# Mutations in a minibinder against an E. coli RelE-like toxin

The starting design was a helical, 92-residue minibinder lying across helices and a strand of a putative RelE-like toxin protein from Escherichia coli.

Target: MRYQVKFREDALKEWQKLDKAIQQQFAKKLKKCCDNPHIPSAKLRGIKDCYKIKLRASGFRLVYQVIDEQLIIAVVAVGKRERSDVYNLASERMR

Starting binder: DEEDEEGEGGKGELTRIMKEFEKIKKSLGPKQYKKAKKIIQKMAMEVYMKSGGSSETKKDFEYMDANTALIIIWANNSEAAKLALKEIKKLQ

Computed backbone of the complex, before any changes:
Amino acid sequence: MRYQVKFREDALKEWQKLDKAIQQQFAKKLKKCCDNPHIPSAKLRGIKDCYKIKLRASGFRLVYQVIDEQLIIAVVAVGKRERSDVYNLASERMR
Amino acid sequence: DEEDEEGEGGKGELTRIMKEFEKIKKSLGPKQYKKAKKIIQKMAMEVYMKSGGSSETKKDFEYMDANTALIIIWANNSEAAKLALKEIKKLQ
Repeated sequence: MRYQVKFREDALKEWQKLDKAIQQQFAKKLKKCCDNPHIPSAKLRGIKDCYKIKLRASGFRLVYQVIDEQLIIAVVAVGKRERSDVYNLASERMR
Repeated sequence: DEEDEEGEGGKGELTRIMKEFEKIKKSLGPKQYKKAKKIIQKMAMEVYMKSGGSSETKKDFEYMDANTALIIIWANNSEAAKLALKEIKKLQ
């Protein structure tokens, strides 16, 4: 069963500030996650049902939440590592 | 697999879709582009609503830029993204 991508409102604002190339790199990874979003090596500790995506060369990070009962991957936060603590933002948004 | 971390050269399906969108956008006047943007936003909303989305998110699609909306369509259903391009080509 395939999941579908959505954005939380605050994550959408962050996403739309990204360069187009960064958006496309994340989009490709998010599309792959739609087939199997539970990736153990990407799972975040301390934030229930949340996973990370890293773009190593650019230093961008994205957090998504898996909502199994609705088959949804919700983007919770996205940003560049050195400019924002994306994991802290995700933790606060997931309270 | 052509995909690597951030070094992929833009040869994939999404890159082609987004390049084609840019060409269509440049060929449209402001009035026709406004129509194209609304079509894409509506299609993004429809794909999302079929996944069980709530009516509370309809405003988000109104504020979504056309690039983001097209990416969401593609990520959720790549054939729907191709249909979106076909629909806006009619405005040329």

Every structure, and every verdict on whether binding rose, fell or held, came from computation rather than measurement.

Binder helix 4 ran from T68 and I71, against target W15, to W74, against target A27, K28 and K31, and N76, beside the strand. Helix 1 rested L14 and M18 on target Q24, while binder E22 formed a salt bridge with target K20.

## Variant 1: S55Y

Binder loop residue S55 had no lasting target contact. Tyrosine was predicted to leave binding about the same, so the start remained the current lead. The ring reached target K6 and I72, but those contacts apparently added little.

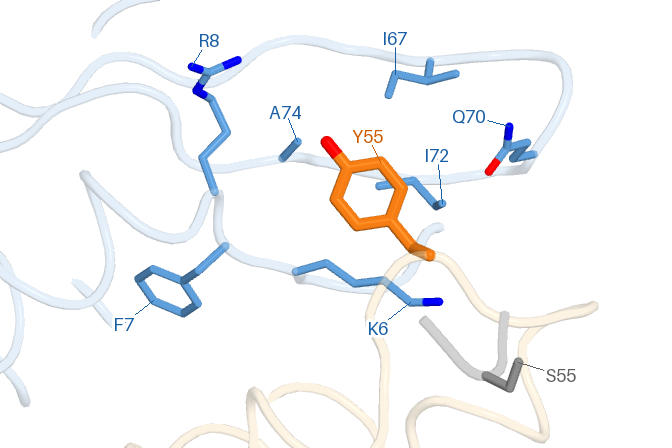
S55Y near target K6 and I72, with the old binder overlaid on the new pose (old side chain gray, new orange, target residues blue). In every panel, a dashed line is a polar contact in that particular model; the text goes by what most predictions agree on, which may be fewer bonds.

## Variant 2: D60H

D60, in binder helix 3, sat near the similarly negative target E9. Histidine was expected to preserve affinity and was not kept. It hydrogen-bonded to target E9 and touched L12, but the pose shifted, perhaps offsetting any relief from repulsion.

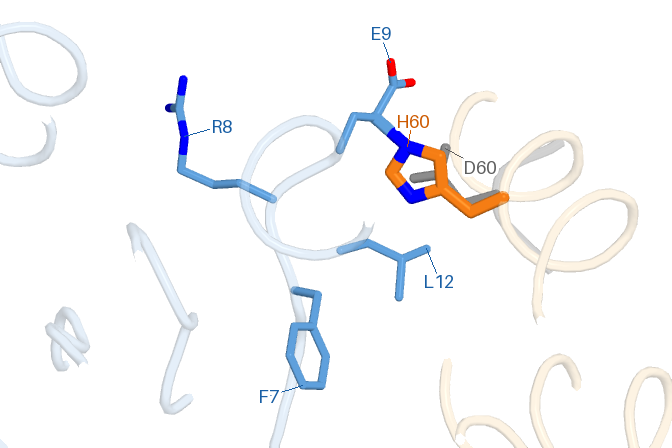
D60H beside target E9 and L12.

## Variant 3: E6D and W74F

Binder loop residue E6 had no regular partner, whereas W74 spanned target A27, K28 and K31. The pair was predicted to diminish binding sharply and was dropped. D6 remained free and F74 touched only target K31, suggesting that the smaller ring could not cover this patch.

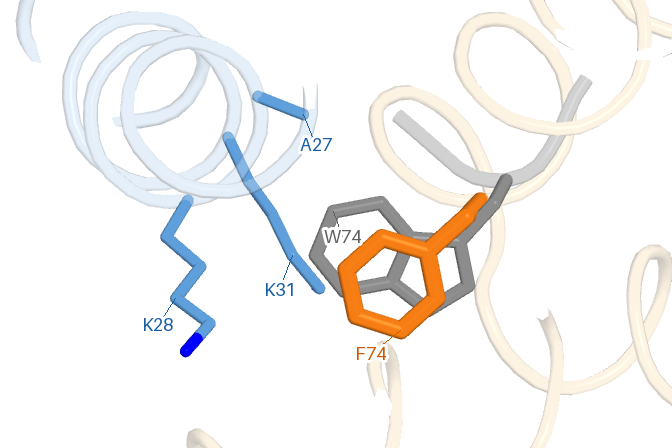
W74F facing target A27, K28 and K31.

## Variant 4: L14S, E22Q and W74D

These mutations replaced the binder's leucine on target Q24 and K28, its salt bridge to K20, and the same tryptophan. A large predicted loss of affinity ruled them out. In a shifted pose, D74 paired with target K31, S14 only grazed it, and Q22 had no partner. One new charge pair probably could not replace the lost packing and bridge.

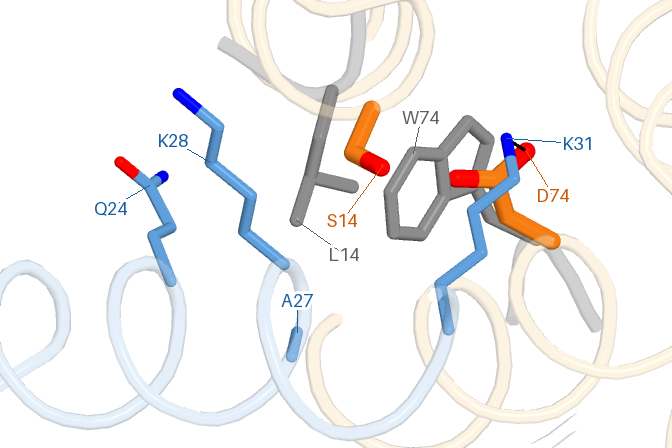
W74D and L14S with target Q24, A27, K28 and K31.

## Variant 5: S51H and N76T

Binder loop residue S51 hydrogen-bonded to target Q4, and N76 to the backbone of target V5. Together the mutations were predicted to boost binding slightly, and this became the current lead. H51 lay against target Q4, T76 kept only a backbone bond to target R2, and binder V47 gained one to Q4. These contacts did not clearly explain the gain.

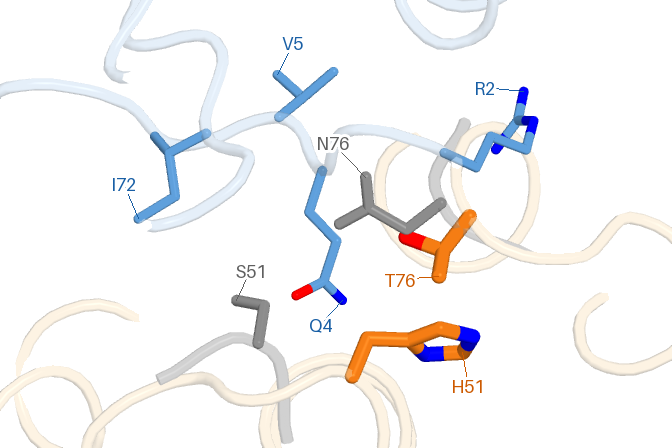
N76T and S51H near target R2, Q4 and V5.

## Variant 6: T57S

T57, in a binder loop, just brushed target K6. Serine was expected to enhance affinity and was carried forward. S57 hydrogen-bonded to that lysine, and binder D60 gained a salt bridge to it. Removing a methyl group may have let the polar groups approach more closely.

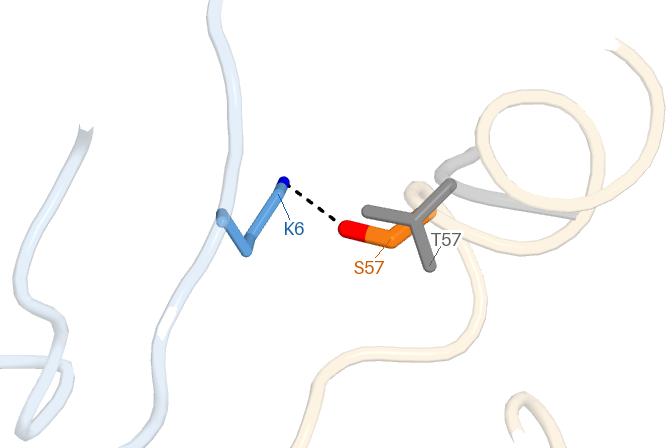
T57S beside target K6.

## Variant 7: T15D, R16K and H51S

In binder helix 1, T15 hydrogen-bonded to target Q24 and K28 while R16 had no partner; H51 now only grazed target Q4. The set was predicted to diminish binding and was discarded. S51 bonded to target Q4 and K16 stayed free, but D15 lost both hydrogen bonds and L14 left target K28, suggesting a loosened helix 1.

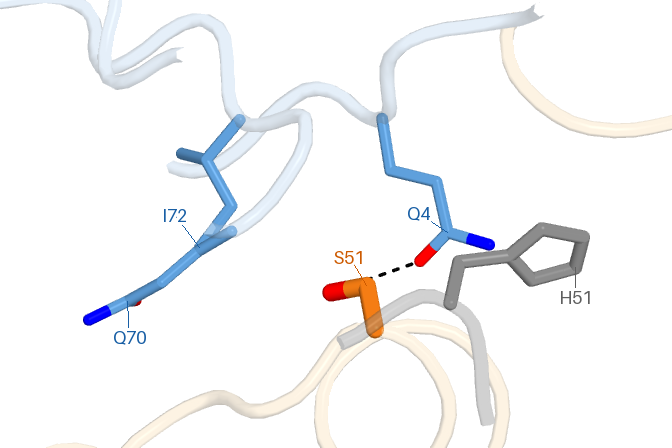
H51S near target Q4, Q70 and I72, with the old binder overlaid on the new pose.

## Variant 8: T15S and H51S

Serines replaced the binder's threonine at target Q24 and K28 and its histidine near Q4. This was expected to reduce affinity, so the current lead stood. S51 bonded to target Q4, but S15 scarcely reached Q24. A hydroxyl alone seemed insufficient at position 15, perhaps because threonine's methyl helps orient it.

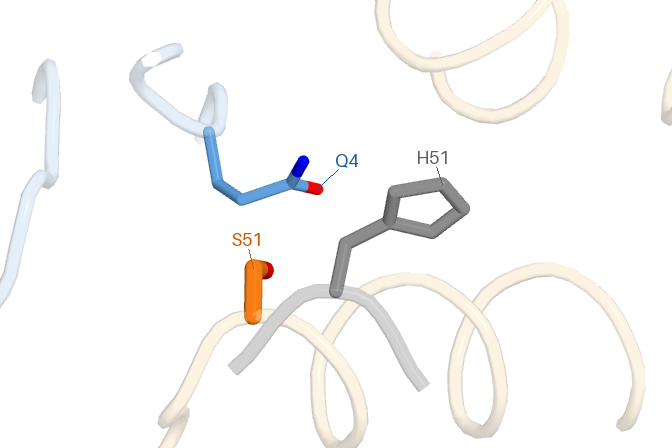
H51S beside target Q4.

## Variant 9: E6D, G7D and L14I

Binder E6 now lay against target Q25, L55 and A57, neighboring G7 was free, and L14 touched target Q24 and K28. Predicted binding hardly moved, and nothing was kept. I14 preserved the packing, D6 paired with target K32, and D7 bonded to target Q25. The acidic N-terminal tail probably traded one set of contacts for another.

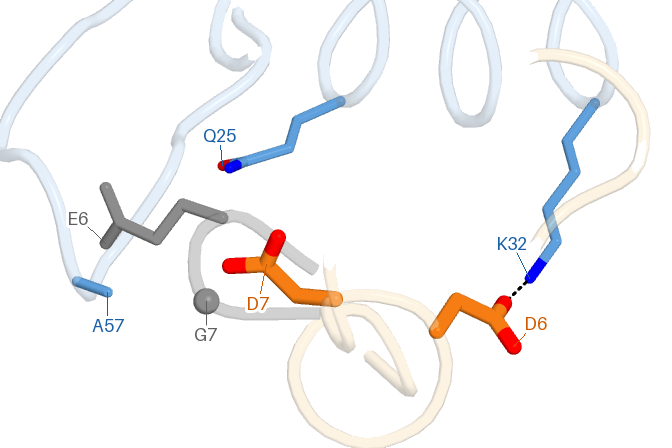
E6D and G7D near target Q25, K32 and A57, with the old binder overlaid on the new pose.

## Variant 10: E6M and T15H

Binder E6 also hydrogen-bonded to the target backbone from R56 to S58, while T15 held target Q24 and K28. Replacing both was predicted to diminish binding slightly, and neither mutation stayed. M6 settled on target K28, but H15 only skimmed Q24, again pointing to the lost threonine bonds as a possible cost.

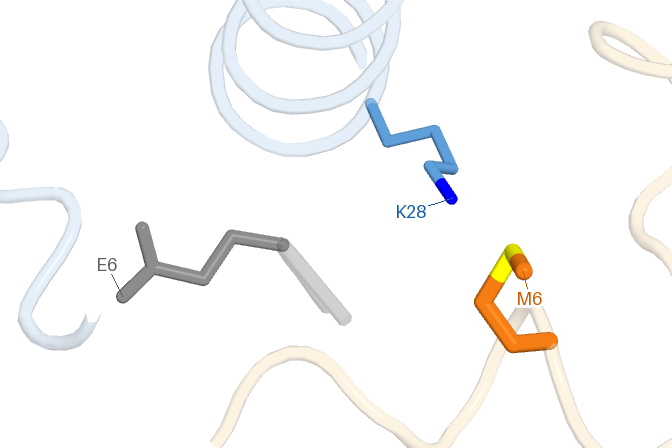
E6M near target K28, with the old binder overlaid on the new pose.

## Variant 11: E5D, M18L and H51N

Binder tail residue E5 formed a salt bridge with target K32, M18 rested on target Q24, and H51 brushed target Q4. The combination was expected to reduce affinity and was set aside. L18 kept its partner and N51 engaged target Q4, but the shorter D5 lost its bridge and L14 left target K28. No single mutation could be blamed.

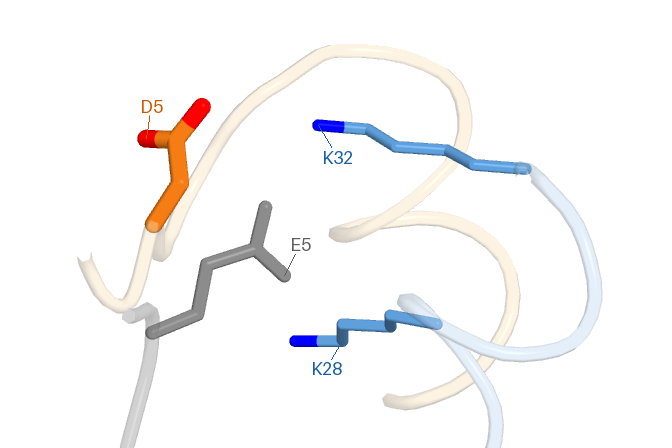
E5D with target K28 and K32.

## Variant 12: E56L, D60H and T76N

Binder loop residue E56 had no stable contact, D60 paired with target K6, and T76 made a backbone bond to target R2. The trio was predicted to boost binding slightly and became the current lead. L56 and H60 both leaned on target E9 and L12, H60 hydrogen-bonded to E9, and N76 regained the target V5 backbone. Removing two acids near a target glutamate may have helped, although D60H alone had been neutral.

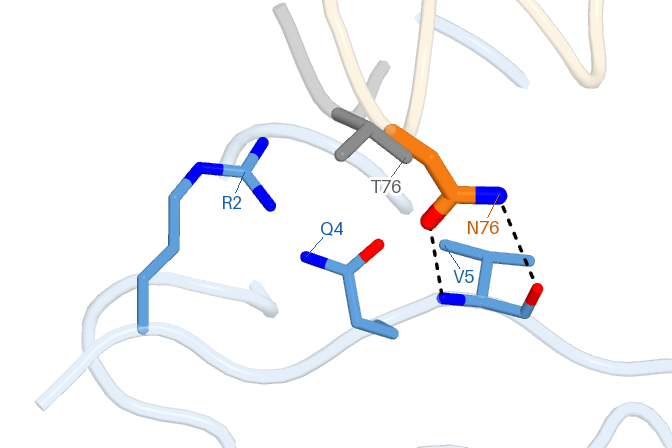
T76N beside target R2, Q4 and V5.

## Variant 13: Q41K, H51S and Y63N

Q41 in binder helix 2 was free, H51 contacted target Q4 and Q70, and Y63 in helix 3 grazed target Q16. Affinity was expected to hold steady, leaving the current lead in place. S51 touched target Q4 and bonded to K6, plausibly an even exchange, while K41 and N63 made no lasting contact.

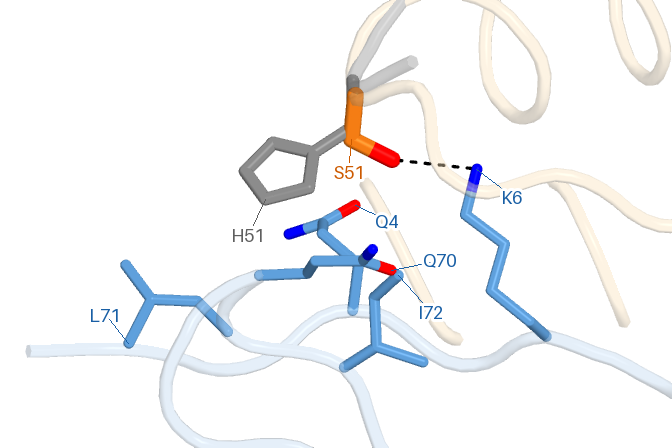
H51S among target Q4, K6 and Q70.

## Variant 14: E2D and A75I

Binder tail residue E2 brushed target K29, and A75 in helix 4 made backbone bonds to target R2 and K31. The pair was predicted to preserve binding and was not adopted. D2 formed a salt bridge with target K29, and I75 added packing against target V5, A27 and L30. Binder I71 lost target A27, so the extra bulk may merely have redistributed contact.

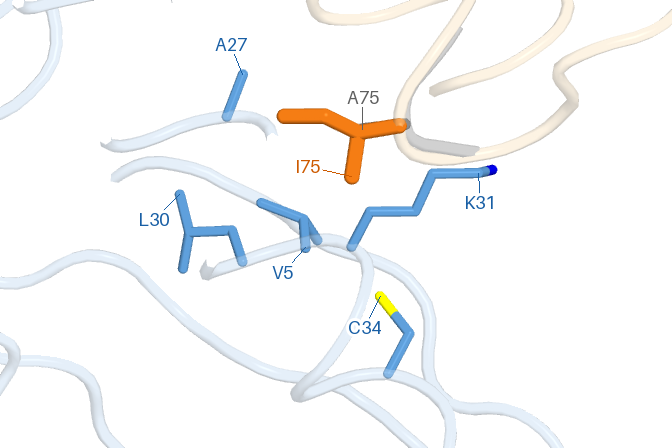
A75I among target V5, A27, L30 and K31.

## Variant 15: N76M

Binder N76 nestled against target Q4 and V5 and bonded to the V5 backbone. Methionine was expected to reduce affinity greatly and was rejected. M76 touched only target Q4, and binder Y48 lost target K6. Threonine had been tolerated without the V5 bond, so methionine's length probably mattered as well as its nonpolar character.

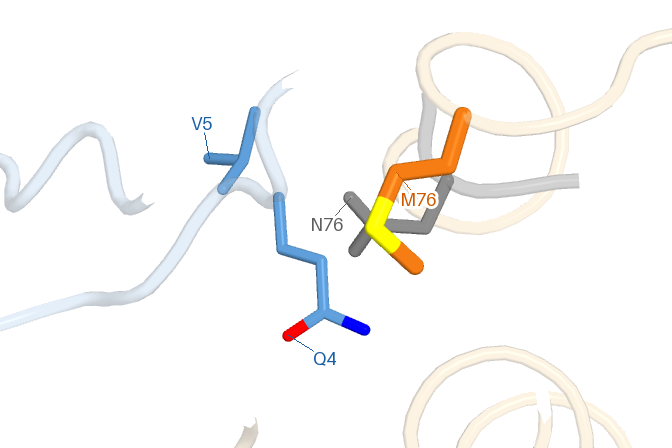
N76M beside target Q4 and V5.

## Variant 16: L14E, G53D and N76Y

Binder L14 lay on target Q24 and K28, loop residue G53 skimmed target K6, Q70 and I72, and N76 held target V5. These mutations were predicted to diminish binding severely and were dropped. E14 bonded to target Q24 but lost K28, D53 made a backbone bond to target K6, and Y76 lost target V5. Excess bulk at 76 was a plausible cause, though not isolated here.

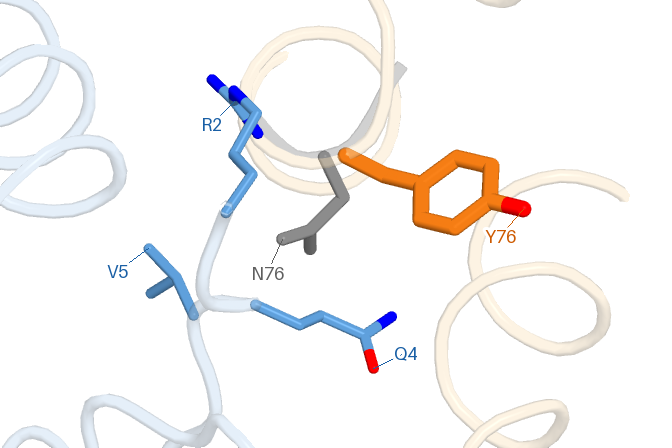
N76Y near target R2, Q4 and V5.

## Variant 17: L56Q

Binder L56 covered target E9 and L12. Glutamine was expected to reduce affinity, so leucine stayed. Q56 bonded to the target F7 backbone, but binder S55 lost its own bond there and H60 lost its bond to target E9. Leucine's nonpolar packing probably supported the surrounding polar network.

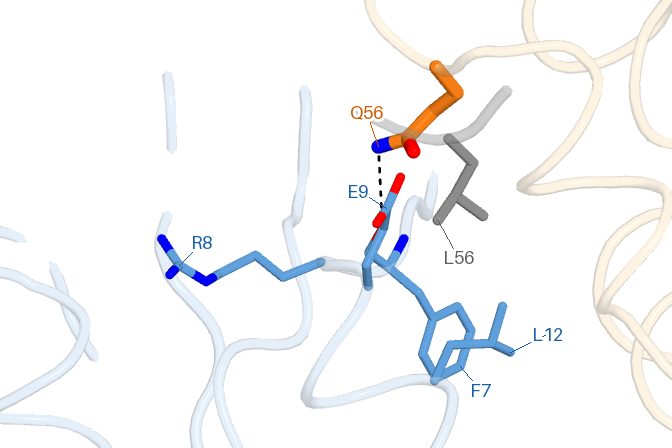
L56Q with target F7, E9 and L12.

## The final design

Variant 12 was best overall, with predicted binding far better than the start. It carried S51H, E56L, T57S and D60H, with position 76 back at asparagine.

Final binder: DEEDEEGEGGKGELTRIMKEFEKIKKSLGPKQYKKAKKIIQKMAMEVYMKHGGSSLSKKHFEYMDANTALIIIWANNSEAAKLALKEIKKLQ

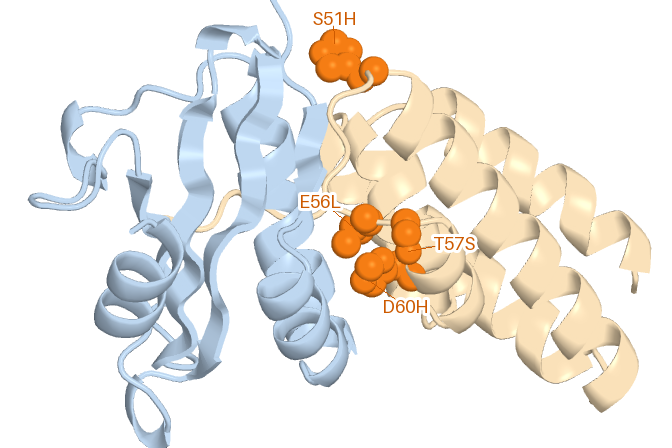
The final complex, with the target pale blue, the binder pale orange, and side chains differing from the start as orange spheres.

## What this target wants from a binder

The predictions favored a broad aromatic, tryptophan, at binder position 74 over target A27, K28 and K31, and a compact polar residue at 76 beside the target strand. Single mutations supported leucine at 56, against target E9 and L12, and serine at 57. On helix 1, combined mutations pointed to threonine at 15 and an aliphatic leucine or isoleucine at 14.

The predictions disfavored long or bulky side chains at 76, polar glutamine at 56, and variants that shrank W74 or replaced T15. New contacts from the acidic tail, or added bulk at 55 and 75, brought no dependable gain in predicted affinity.